Interviewer: One arginine in a strand of the target meets three residues of the binder's second loop, which makes it a natural way into this site. The target is Hsp15, a ribosome-associated heat shock protein from Sphingomonadales, possibly shown as a single domain. The binder is a nanobody.

Target sequence: MRLDRFLFFIRLLKSRTQAQALLDQGRTRLDGRRVEKVSEPVRVGATITLPLRGAVRVIRVVSLPHRRGPAPEARACYEELGVDDPNGAA

Starting binder: QVQLVETGGGLVQPGGSLKLSCAASGSTSGILQMGWYRQAPGKQRELVATMTSRGSTVSEDSVKGRFTISRDNAKNTVYLQMNSLKPEDTAVYYCNAVYRGRGIDYYWGQGTQVTVSS

Predicted complex (target, then binder):
């Protein structure tokens, strides 16, 4: 499944265009590797590090959605591993 | 900083077993997840199994039922028990840790070779 579609389907971004724009910034990592293509394949168990709304989020892929469903369905597709504290916690 | 040391690789016959170990040292309190990846010659590195600090595990479909990830919290060590080994499991196996410090860092071990051949 494409990474840009995945980020859209799990409701971390409001559109495919916003997902592509985020990925083009070059600050997203997949399994520790900098993402160079918005079409990067995503698999279950992958770890994604992405900057969103002033924080860096780390998620693990739990399942691959077939659609952009309701928010509870979207939240079931990933597990939050951590969020970087914007108040300067080490 | 986190250092990862892998052990347990080697040559084994089809149907055999190996147990890989990965010991983490350094500032280990920031580890969010540890796991195993593998890379066969000419292929991309692929996930094998991961375990979060809360103990939640995920494994690749091709190894489910044959490989088990476990940990010893007192030693900051994760293990990969590999049973019913097949020639297609031949690869370099890498330990990985996802770490939260000032930002998010990924640490990799040096890799340990697993060869399944008669």
């Amino acid at each position: 499944m494409r990474l840009d579609r995945f980020l859209f389907f799990i409701r971390l971004l409001k559109s495919r265009t916003q997902a592509q724009a985020l990925l083009d910034q070059g600050r997203t990592r997949l399994d520790g590797r900098r993402v160079e293509k918005v079409s990067e394949p995503v698999r279950v168990g992958a770890t994604i590090t992405l900057p969103l709304r002033g924080a860096v989020r780390v998620i693990r892929v739990v399942s691959l959605p077939h659609r952009r469903g309701p928010a509870p369905e979207a939240r079931a597709c990933y597990e939050e591993l951590g969020v970087d504290d914007p108040n300067g916690a080490a | 900083q986190v250092q990862l040391v892998e052990t347990g690789g080697g040559l084994v016959q089809p149907g055999g077993s190996l147990k890989l170990s990965c010991a983490a040292s350094g500032s280990t309190s920031g580890i969010l997840q540890m796991g195993w990846y593998r890379q066969a010659p000419g292929k991309q590195r692929e996930l094998v199994a991961t375990m979060t600090s809360r103990g939640s595990t995920v494994s690749e479909d091709s190894v489910k039922g044959r490989f088990t990830i476990s940990r010893d919290n007192a030693k900051n060590t994760v293990y990969l028990q590999m049973n019913s080994l097949k020639p297609e499991d031949t690869a370099v196996y890498y330990c990985n840790a996802v770490y939260r410090g000032r930002g998010i860092d990924y640490y990799w071990g040096q890799g340990t070779q697993v060869t399944v051949s008669s």

What surrounds that arginine?

Designer: It is the target's Arg60, and in the starting model the binder's Thr50, Ser56 and Val58, all in CDR2, reach it. Nearby, the binder's Arg54 forms a salt bridge with the target's Glu79. CDR3 covers another patch, where Tyr106 lies over the target's Arg29, Asp31, Gly32 and Thr47. Residues are numbered straight along each chain, not by an antibody scheme. The structures are modelled, and every verdict here rests on a computed judgement of the interface, not a measured affinity.

Interviewer: The first step puts phenylalanine in place of Gln33, in CDR1. Is binding to the target increased, decreased or unchanged?

Designer: Decreased, by prediction, so the starting design remains the running best. The binder's Gln33 hydrogen-bonds to the target's Thr47 and packs against its Leu81. The model finds no dependable position for Phe33, so its new contacts are unknown. A likely reason is that phenylalanine's side chain cannot hydrogen-bond to the threonine.

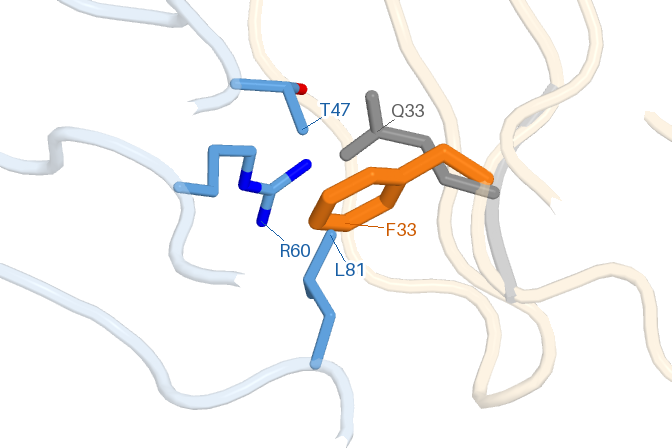
Phenylalanine in place of the binder's Gln33, laid onto the earlier pose, with the old side chain gray, the new one orange and the target's Thr47, Arg60 and Leu81 blue. Each close-up shows one of several predicted models, with close polar atoms joined by dashes; the description keeps to bonds found in a majority of the models.

Interviewer: The next step makes four replacements: glutamate in place of Gln33, tyrosine in place of Arg54, tyrosine in place of Asp105 and phenylalanine in place of Tyr106. Is binding enhanced by this variant?

Designer: No, it is predicted to be diminished, and the running best stands. Gln33 has the contacts just described, and Arg54 its salt bridge with the target's Glu79. Asp105 only brushes the target's Arg29, while Tyr106 packs on Arg29, Asp31, Gly32 and Thr47 and hydrogen-bonds to Thr49. None of the new side chains is placed reliably. Tyrosine cannot replace arginine's positive charge, which probably matters, but four changes together leave the blame unassigned.

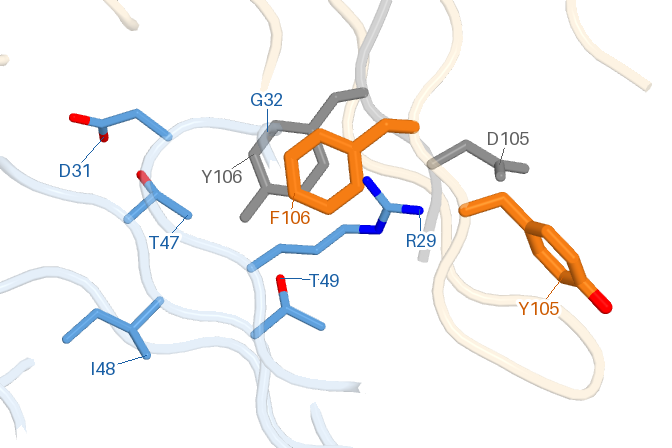
Phenylalanine in place of the binder's Tyr106 and tyrosine in place of Asp105, near the target's Arg29, Asp31, Gly32, Thr47, Ile48 and Thr49.

Interviewer: Now glutamate in place of Gln33, lysine in place of Arg54, alanine in place of Tyr99 and proline in place of Asp105. Does this give the target a stronger partner than the running best?

Designer: No, a weaker one is predicted, so nothing carries forward. Gln33 gives up its place by Thr47 and Leu81, and Arg54 its place opposite Glu79. Tyr99 has no steady contact to lose, and Asp105 merely grazes Arg29. The new positions are again uncertain. Lysine keeps the positive charge at 54, so loss of charge there cannot be the explanation; the contacts do not single out a culprit.

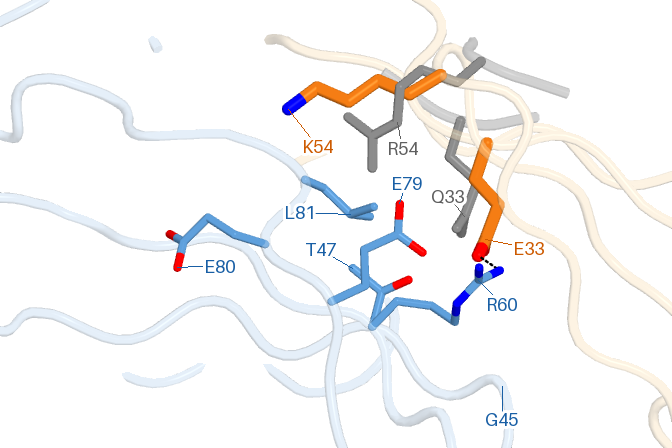
Glutamate in place of the binder's Gln33 and lysine in place of Arg54, near the target's Gly45, Thr47, Arg60, Glu79, Glu80 and Leu81.

Interviewer: This step combines glutamate in place of Thr50, leucine in place of Val98, phenylalanine in place of Gly101 and histidine in place of Asp105. What is the impact on binding strength?

Designer: Binding strength is predicted to decrease, and the starting design still leads. Thr50 hydrogen-bonds to the target's Arg60. The other three have only glancing contacts: Val98 with Thr47 and Val58, Gly101 with Asp84, and Asp105 with Arg29. No replacement settles into a trustworthy position. Glutamate's charge is opposite to Arg60's, so simple attraction would not have foretold this result, and the group cannot be untangled.

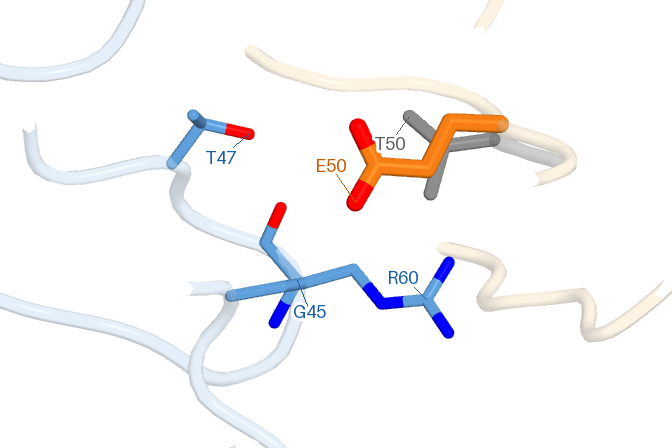
Glutamate in place of the binder's Thr50, near the target's Gly45, Thr47 and Arg60.

Interviewer: If we introduce leucine in place of Tyr106, in CDR3, should we expect the binder to improve?

Designer: No, expect a decline; the running best is unchanged. Tyr106 packs over the target's Arg29, Asp31, Gly32 and Thr47 and hydrogen-bonds to Thr49. Where Leu106 would sit is unclear. The plausible cost is that leucine is greasy but has neither an aromatic ring nor a hydroxyl.

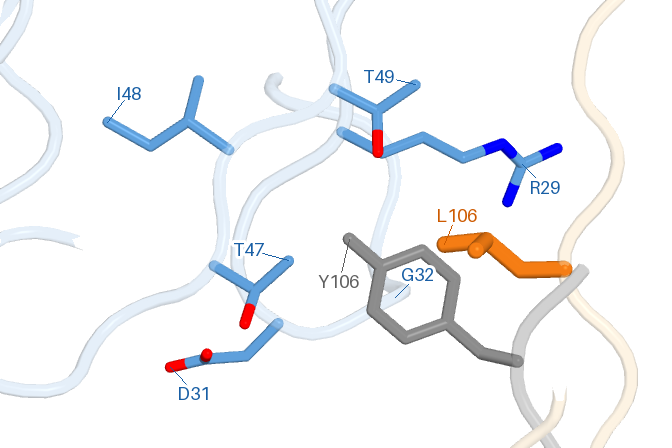
Leucine in place of the binder's Tyr106, near the target's Arg29, Asp31, Gly32, Thr47, Ile48 and Thr49.

Interviewer: Back in CDR1, is lysine in place of Gln33 likely to hurt the interaction?

Designer: Yes, it likely hurts it, so glutamine stays. Gln33 offers a hydrogen bond to the target's Thr47 and packing on Leu81, and the model gives no reliable replacement contacts for Lys33. One inference is that a positive charge suits this spot poorly, with the target's own Arg60 close by.

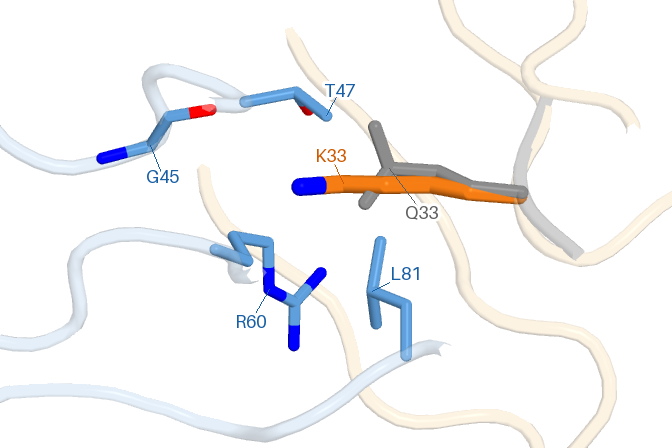
Lysine in place of the binder's Gln33, laid onto the earlier pose, near the target's Gly45, Thr47, Arg60 and Leu81.

Interviewer: For asparagine in place of Tyr106, would you classify binding as increased, decreased or unchanged?

Designer: Decreased, according to the prediction, and Tyr106 is kept. The tyrosine combines broad packing on Arg29, Asp31, Gly32 and Thr47 with a hydrogen bond to Thr49. Asn106 has no settled pose. Asparagine can hydrogen-bond but is smaller and lacks the ring, so polarity alone probably does not suffice here.

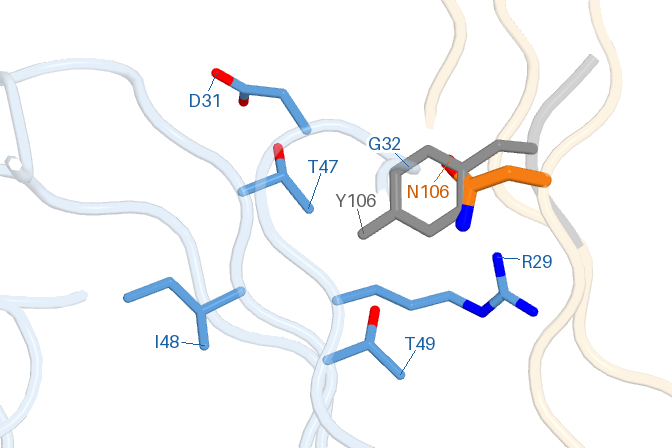
Asparagine in place of the binder's Tyr106, near the target's Arg29, Asp31, Gly32, Thr47, Ile48 and Thr49.

Interviewer: Moving to CDR2, is binding enhanced by aspartate in place of Val58?

Designer: No, it is expected to be diminished, and valine remains. Val58 packs on the target's Val44, Gly45 and Arg60, while Asp58 cannot be placed with confidence. Aspartate might be expected to like the arginine, but it is a poor substitute for a nonpolar side chain against Val44, which may outweigh that attraction.

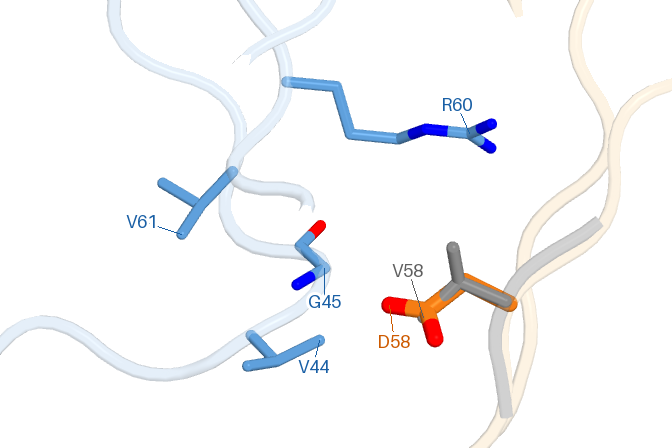
Aspartate in place of the binder's Val58, laid onto the earlier pose, near the target's Val44, Gly45, Arg60 and Val61.

Interviewer: Does threonine in place of Ile104, in CDR3, make a stronger partner than the running best?

Designer: No, a weaker one, on the computed ranking, so isoleucine stays. Ile104 packs on the target's Thr49 and Val58, and its backbone hydrogen-bonds to Arg29. The model is unsure where Thr104 goes. Threonine is smaller and more polar, so it probably gives poorer nonpolar packing.

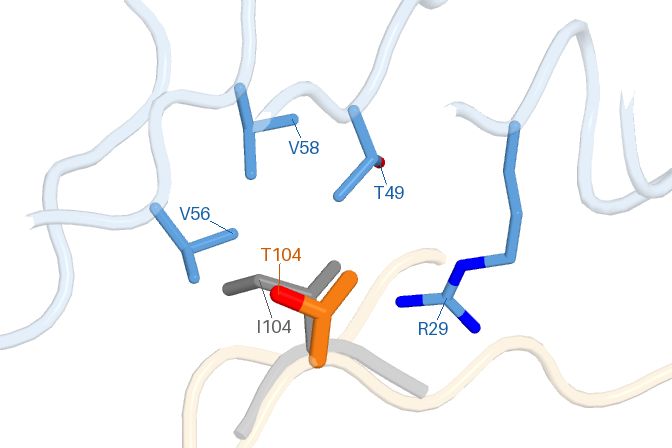
Threonine in place of the binder's Ile104, laid onto the earlier pose, near the target's Arg29, Thr49, Val56 and Val58.

Interviewer: What does serine in place of Thr52, in CDR2, do to binding strength?

Designer: Binding strength is predicted to increase, and by a large margin, so Ser52 joins the running best. Thr52 packs on the target's Leu81; Ser52 instead hydrogen-bonds to Glu79. Elsewhere, the binder's Leu32 gains packing on Gly82, and Gln33 gains a hydrogen bond to Arg60. Both residues carry a hydroxyl, so the smaller size of serine may be what favors the new arrangement.

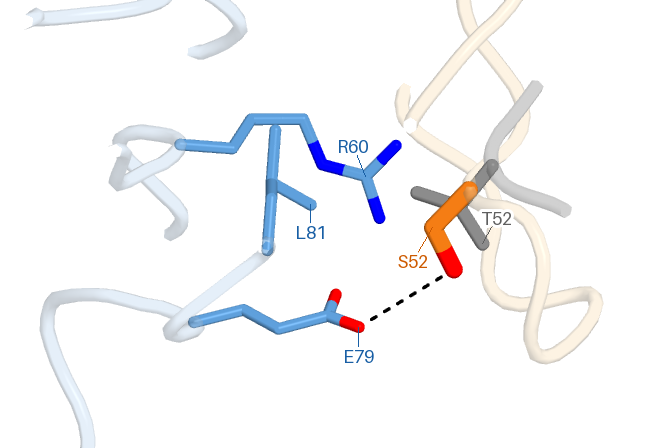
Serine in place of the binder's Thr52, near the target's Arg60, Glu79 and Leu81.

Interviewer: On that new background, suppose we introduce glycine in place of Ser52, tryptophan in place of Arg54, lysine in place of Arg102 and phenylalanine in place of Tyr106. Should we expect improvement?

Designer: No, expect a steep decline; the Ser52 design stays in front. Ser52 hydrogen-bonds to the target's Glu79. Arg54 has its salt bridge with Glu79 and now a side-chain hydrogen bond to the backbone of Glu80. Arg102 barely reaches Asp84, and Tyr106 keeps its packing and its bond to Thr49. The new contacts cannot be read. Glycine has no side chain to hydrogen-bond and tryptophan no positive charge, so the Glu79 side probably suffers, though the shares are unknown.

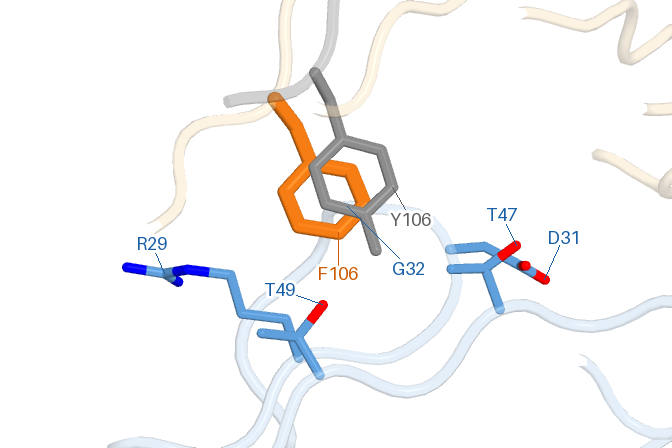
Phenylalanine in place of the binder's Tyr106, near the target's Arg29, Asp31, Gly32, Thr47 and Thr49.

Interviewer: Is tyrosine in place of Val58 likely to hurt the interaction?

Designer: No, it should actually help, and it becomes part of the running best. Val58 packs on the target's Val44, Gly45 and Arg60. Tyr58 keeps all three contacts and adds a side-chain hydrogen bond to the backbone of Val44. The likely advantage is a larger side chain that can both pack and hydrogen-bond.

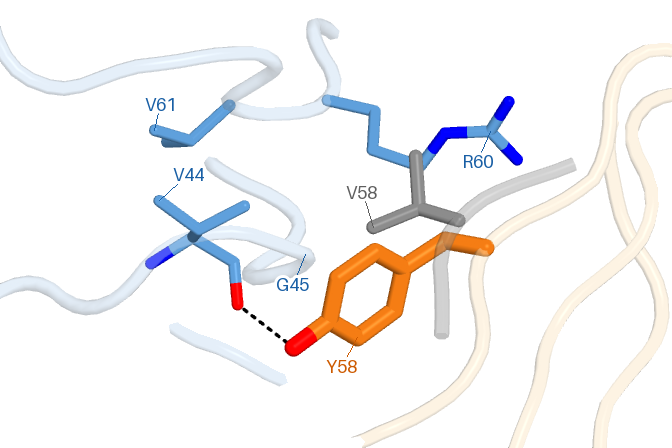
Tyrosine in place of the binder's Val58, near the target's Val44, Gly45, Arg60 and Val61.

Interviewer: And aspartate in place of Ser29, in CDR1: increased, decreased or unchanged?

Designer: Essentially unchanged, by prediction, so it is not carried forward. Neither Ser29 nor Asp29 makes a steady contact with the target. With nothing touching, a small effect is unsurprising.

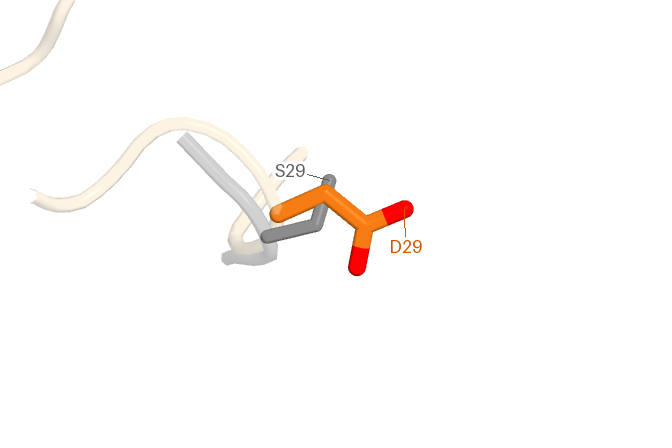
Aspartate in place of the binder's Ser29, with no target residue close enough to be drawn.

Interviewer: Glutamate in place of Gln33 now comes up by itself. Is binding enhanced?

Designer: No, it is predicted to be greatly diminished, and glutamine remains. On this background Gln33 hydrogen-bonds to both Thr47 and Arg60 of the target and packs on Leu81. Glu33 has no dependable pose. The two side chains are similar in size, so the likely problem is swapping a neutral amide for a charge, even with an arginine nearby.

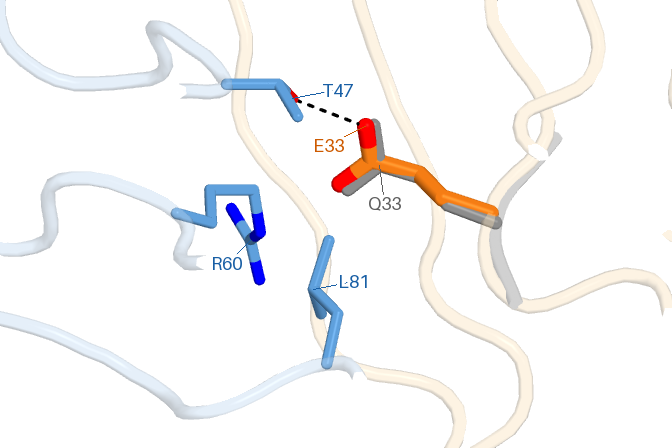
Glutamate in place of the binder's Gln33, near the target's Thr47, Arg60 and Leu81.

Interviewer: Isoleucine in place of Leu32 is a subtle change. Is the result a stronger partner than the running best?

Designer: No, a much weaker one is predicted, and leucine is retained. Both side chains pack on the target's Val58, Leu81 and Gly82, so the direct contacts do not explain the drop. Elsewhere, the binder's Arg54 loses its hydrogen bond to the backbone of Glu80, and Tyr106 its packing on Thr47. Perhaps the different branching of isoleucine disturbs its surroundings.

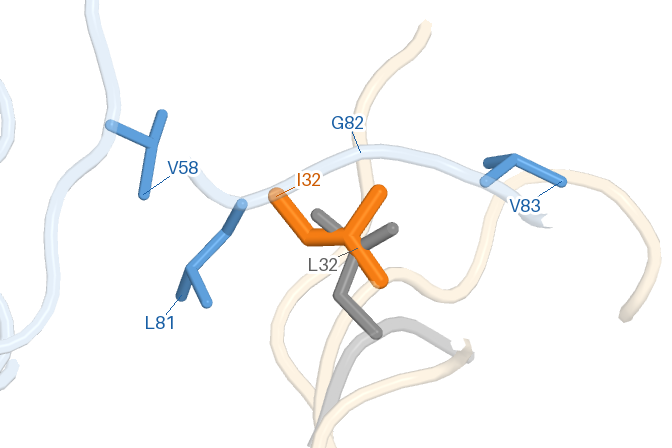
Isoleucine in place of the binder's Leu32, near the target's Val58, Leu81, Gly82 and Val83.

Interviewer: This step brings aspartate in place of Ser29, isoleucine in place of Val98, histidine in place of Tyr99 and proline in place of Asp105. What is the impact on binding strength?

Designer: Binding strength is predicted to increase, so all four enter the running best. Position 29 still touches nothing steadily. Val98 only skims the target's Thr47 and Val58, whereas Ile98 packs on both. Tyr99 has no steady contact, and His99 just grazes Ala89. Asp105 has none either, but Pro105 packs on Ala90.

Around them, Arg100 gains a backbone-to-backbone hydrogen bond with Asp85, the backbone of Gly103 one to Arg29, and Tyr106 one to Thr47. Against that, Leu32 loses packing on Val58, Gln33 its bond to Thr47, and Ser56 a backbone bond to Arg60. Greater nonpolar contact in CDR3 is a reasonable explanation. Asp29 alone made little difference, but the other three cannot be separated.

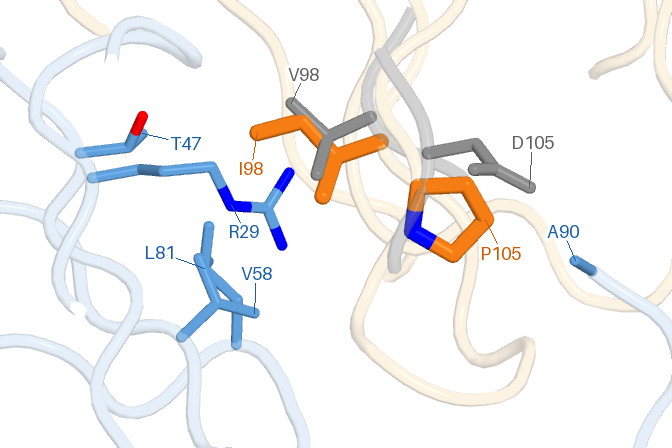
Isoleucine in place of the binder's Val98 and proline in place of Asp105, near the target's Arg29, Thr47, Val58, Leu81 and Ala90.

Interviewer: If we introduce glycine in place of Thr50, tryptophan in place of Ser56, serine in place of Tyr58 and threonine in place of Ile104, should the binder improve?

Designer: No, expect a large decline, with the running best untouched. Thr50 hydrogen-bonds to the target's Arg60, and Ser56 to Arg60 and Glu79. Tyr58 packs on Val44 and Gly45 and bonds to the backbone of Val44. Ile104 packs on Thr49, Val56, Val58 and Asp84, with a backbone bond to Arg29. No new contacts can be trusted. Serine and threonine offer less packing surface than the residues they replace, a probable part of a shared loss.

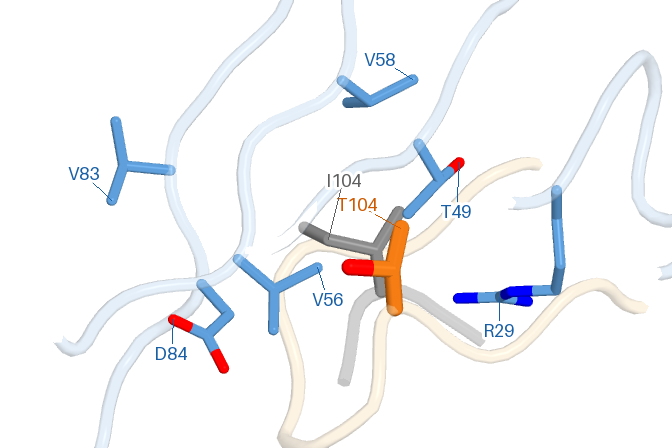
Threonine in place of the binder's Ile104, laid onto the earlier pose, near the target's Arg29, Thr49, Val56, Val58, Val83 and Asp84.

Interviewer: Are aspartate in place of Thr50, tryptophan in place of Thr57, alanine in place of Tyr58 and isoleucine in place of Gly101 likely to hurt the interaction together?

Designer: Yes, they likely hurt it badly, so none is kept. Thr50 has its hydrogen bond to Arg60, and Tyr58 its packing and bond at Val44 and Gly45. Thr57 scarcely meets Arg60, and Gly101 lightly touches Asp84, Asp85, Ala89 and Ala90. The replacements have no clear placement. Alanine has neither ring nor hydroxyl, which probably costs something at 58, but the rest is unresolved.

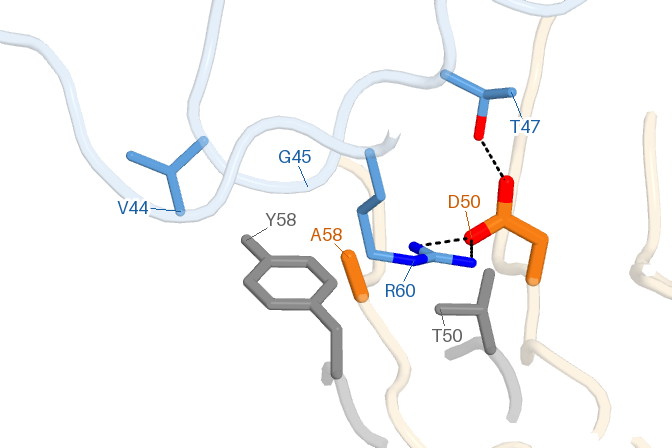
Alanine in place of the binder's Tyr58 and aspartate in place of Thr50, near the target's Val44, Gly45, Thr47 and Arg60.

Interviewer: Consider threonine in place of Ser56, isoleucine in place of Tyr58, leucine in place of Ile104 and threonine in place of Tyr107. Increased, decreased or unchanged?

Designer: Decreased, and strongly, by prediction; the running best holds. Ser56 hydrogen-bonds to Arg60 and Glu79, but Thr56 keeps only a backbone bond to Arg60. Ile58 packs on Gly45 and Arg60 without Tyr58's bond to the backbone of Val44. Leu104 loses Ile104's steady contacts, and Thr107 loses Tyr107's side-chain bond to the backbone of Ala90.

Arg100's bond with Asp85, Gly103's with Arg29 and Pro105's packing on Ala90 vanish too. Isoleucine has no polar group to replace tyrosine's hydroxyl, but the wider loss belongs to the set.

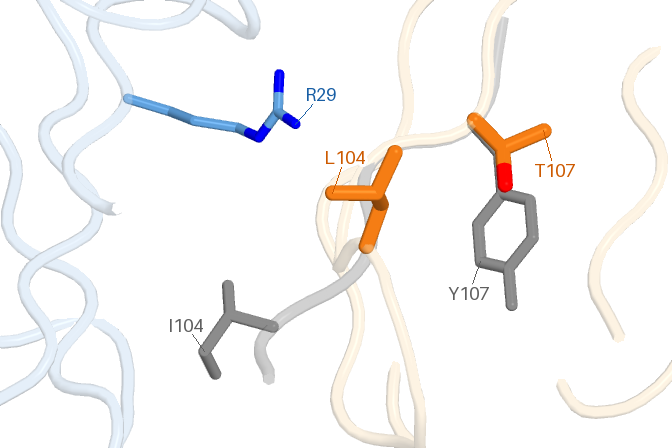
Leucine in place of the binder's Ile104 and threonine in place of Tyr107, with the old binder laid onto the new pose, near the target's Arg29.

Interviewer: Which design finishes as the overall best?

Designer: The one from the step that brought in Pro105, which also carries Ser52 and Tyr58. It is predicted to be far better than the start, with a confidently modelled interface.

Final binder: QVQLVETGGGLVQPGGSLKLSCAASGSTDGILQMGWYRQAPGKQRELVATMSSRGSTYSEDSVKGRFTISRDNAKNTVYLQMNSLKPEDTAVYYCNAIHRGRGIPYYWGQGTQVTVSS

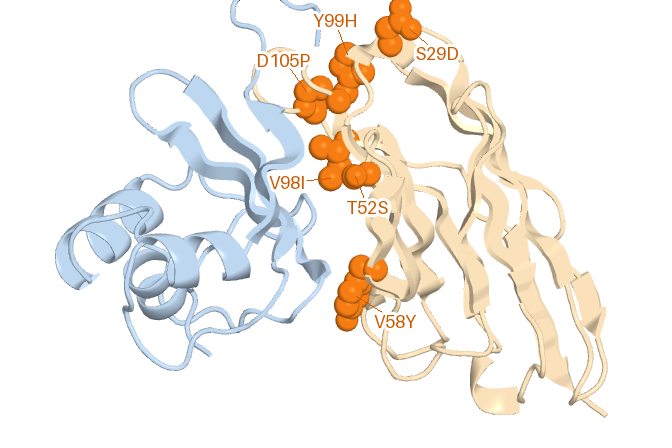
The whole final complex, with the target pale blue, the binder pale orange and the side chains that differ from the start as orange spheres.

Interviewer: So what does this target want from a binder?

Designer: The predictions favor a small hydroxyl at binder position 52, where serine meets the target's Glu79, and a neutral amide at 33, near Arg60 and Leu81. Phenylalanine, lysine and glutamate each lose there when tried alone. They favor leucine at 32, where even isoleucine falls well short.

Position 58 wants a side chain that packs by Val44 and Gly45, and tyrosine beats valine; aspartate alone is worse. At 106, tyrosine's ring and hydroxyl seem to work together, since leucine and asparagine each fail alone. Phenylalanine is tried only in groups, so the hydroxyl's own worth stays open. Position 104 favors isoleucine over threonine, while leucine loses only in company.

Other advice is softer. Keeping Arg54 opposite Glu79, and Thr50 and Ser56 by Arg60, looks prudent, but their replacements are never tested alone. Isoleucine at 98 and proline at 105 belong to a winning set, without separate credit. Position 29 appears free to vary. Above all, the predictions advise against putting charge at 33 or 58 merely because Arg60 is near, and against trading away well-packed side chains at 58, 104 and 106.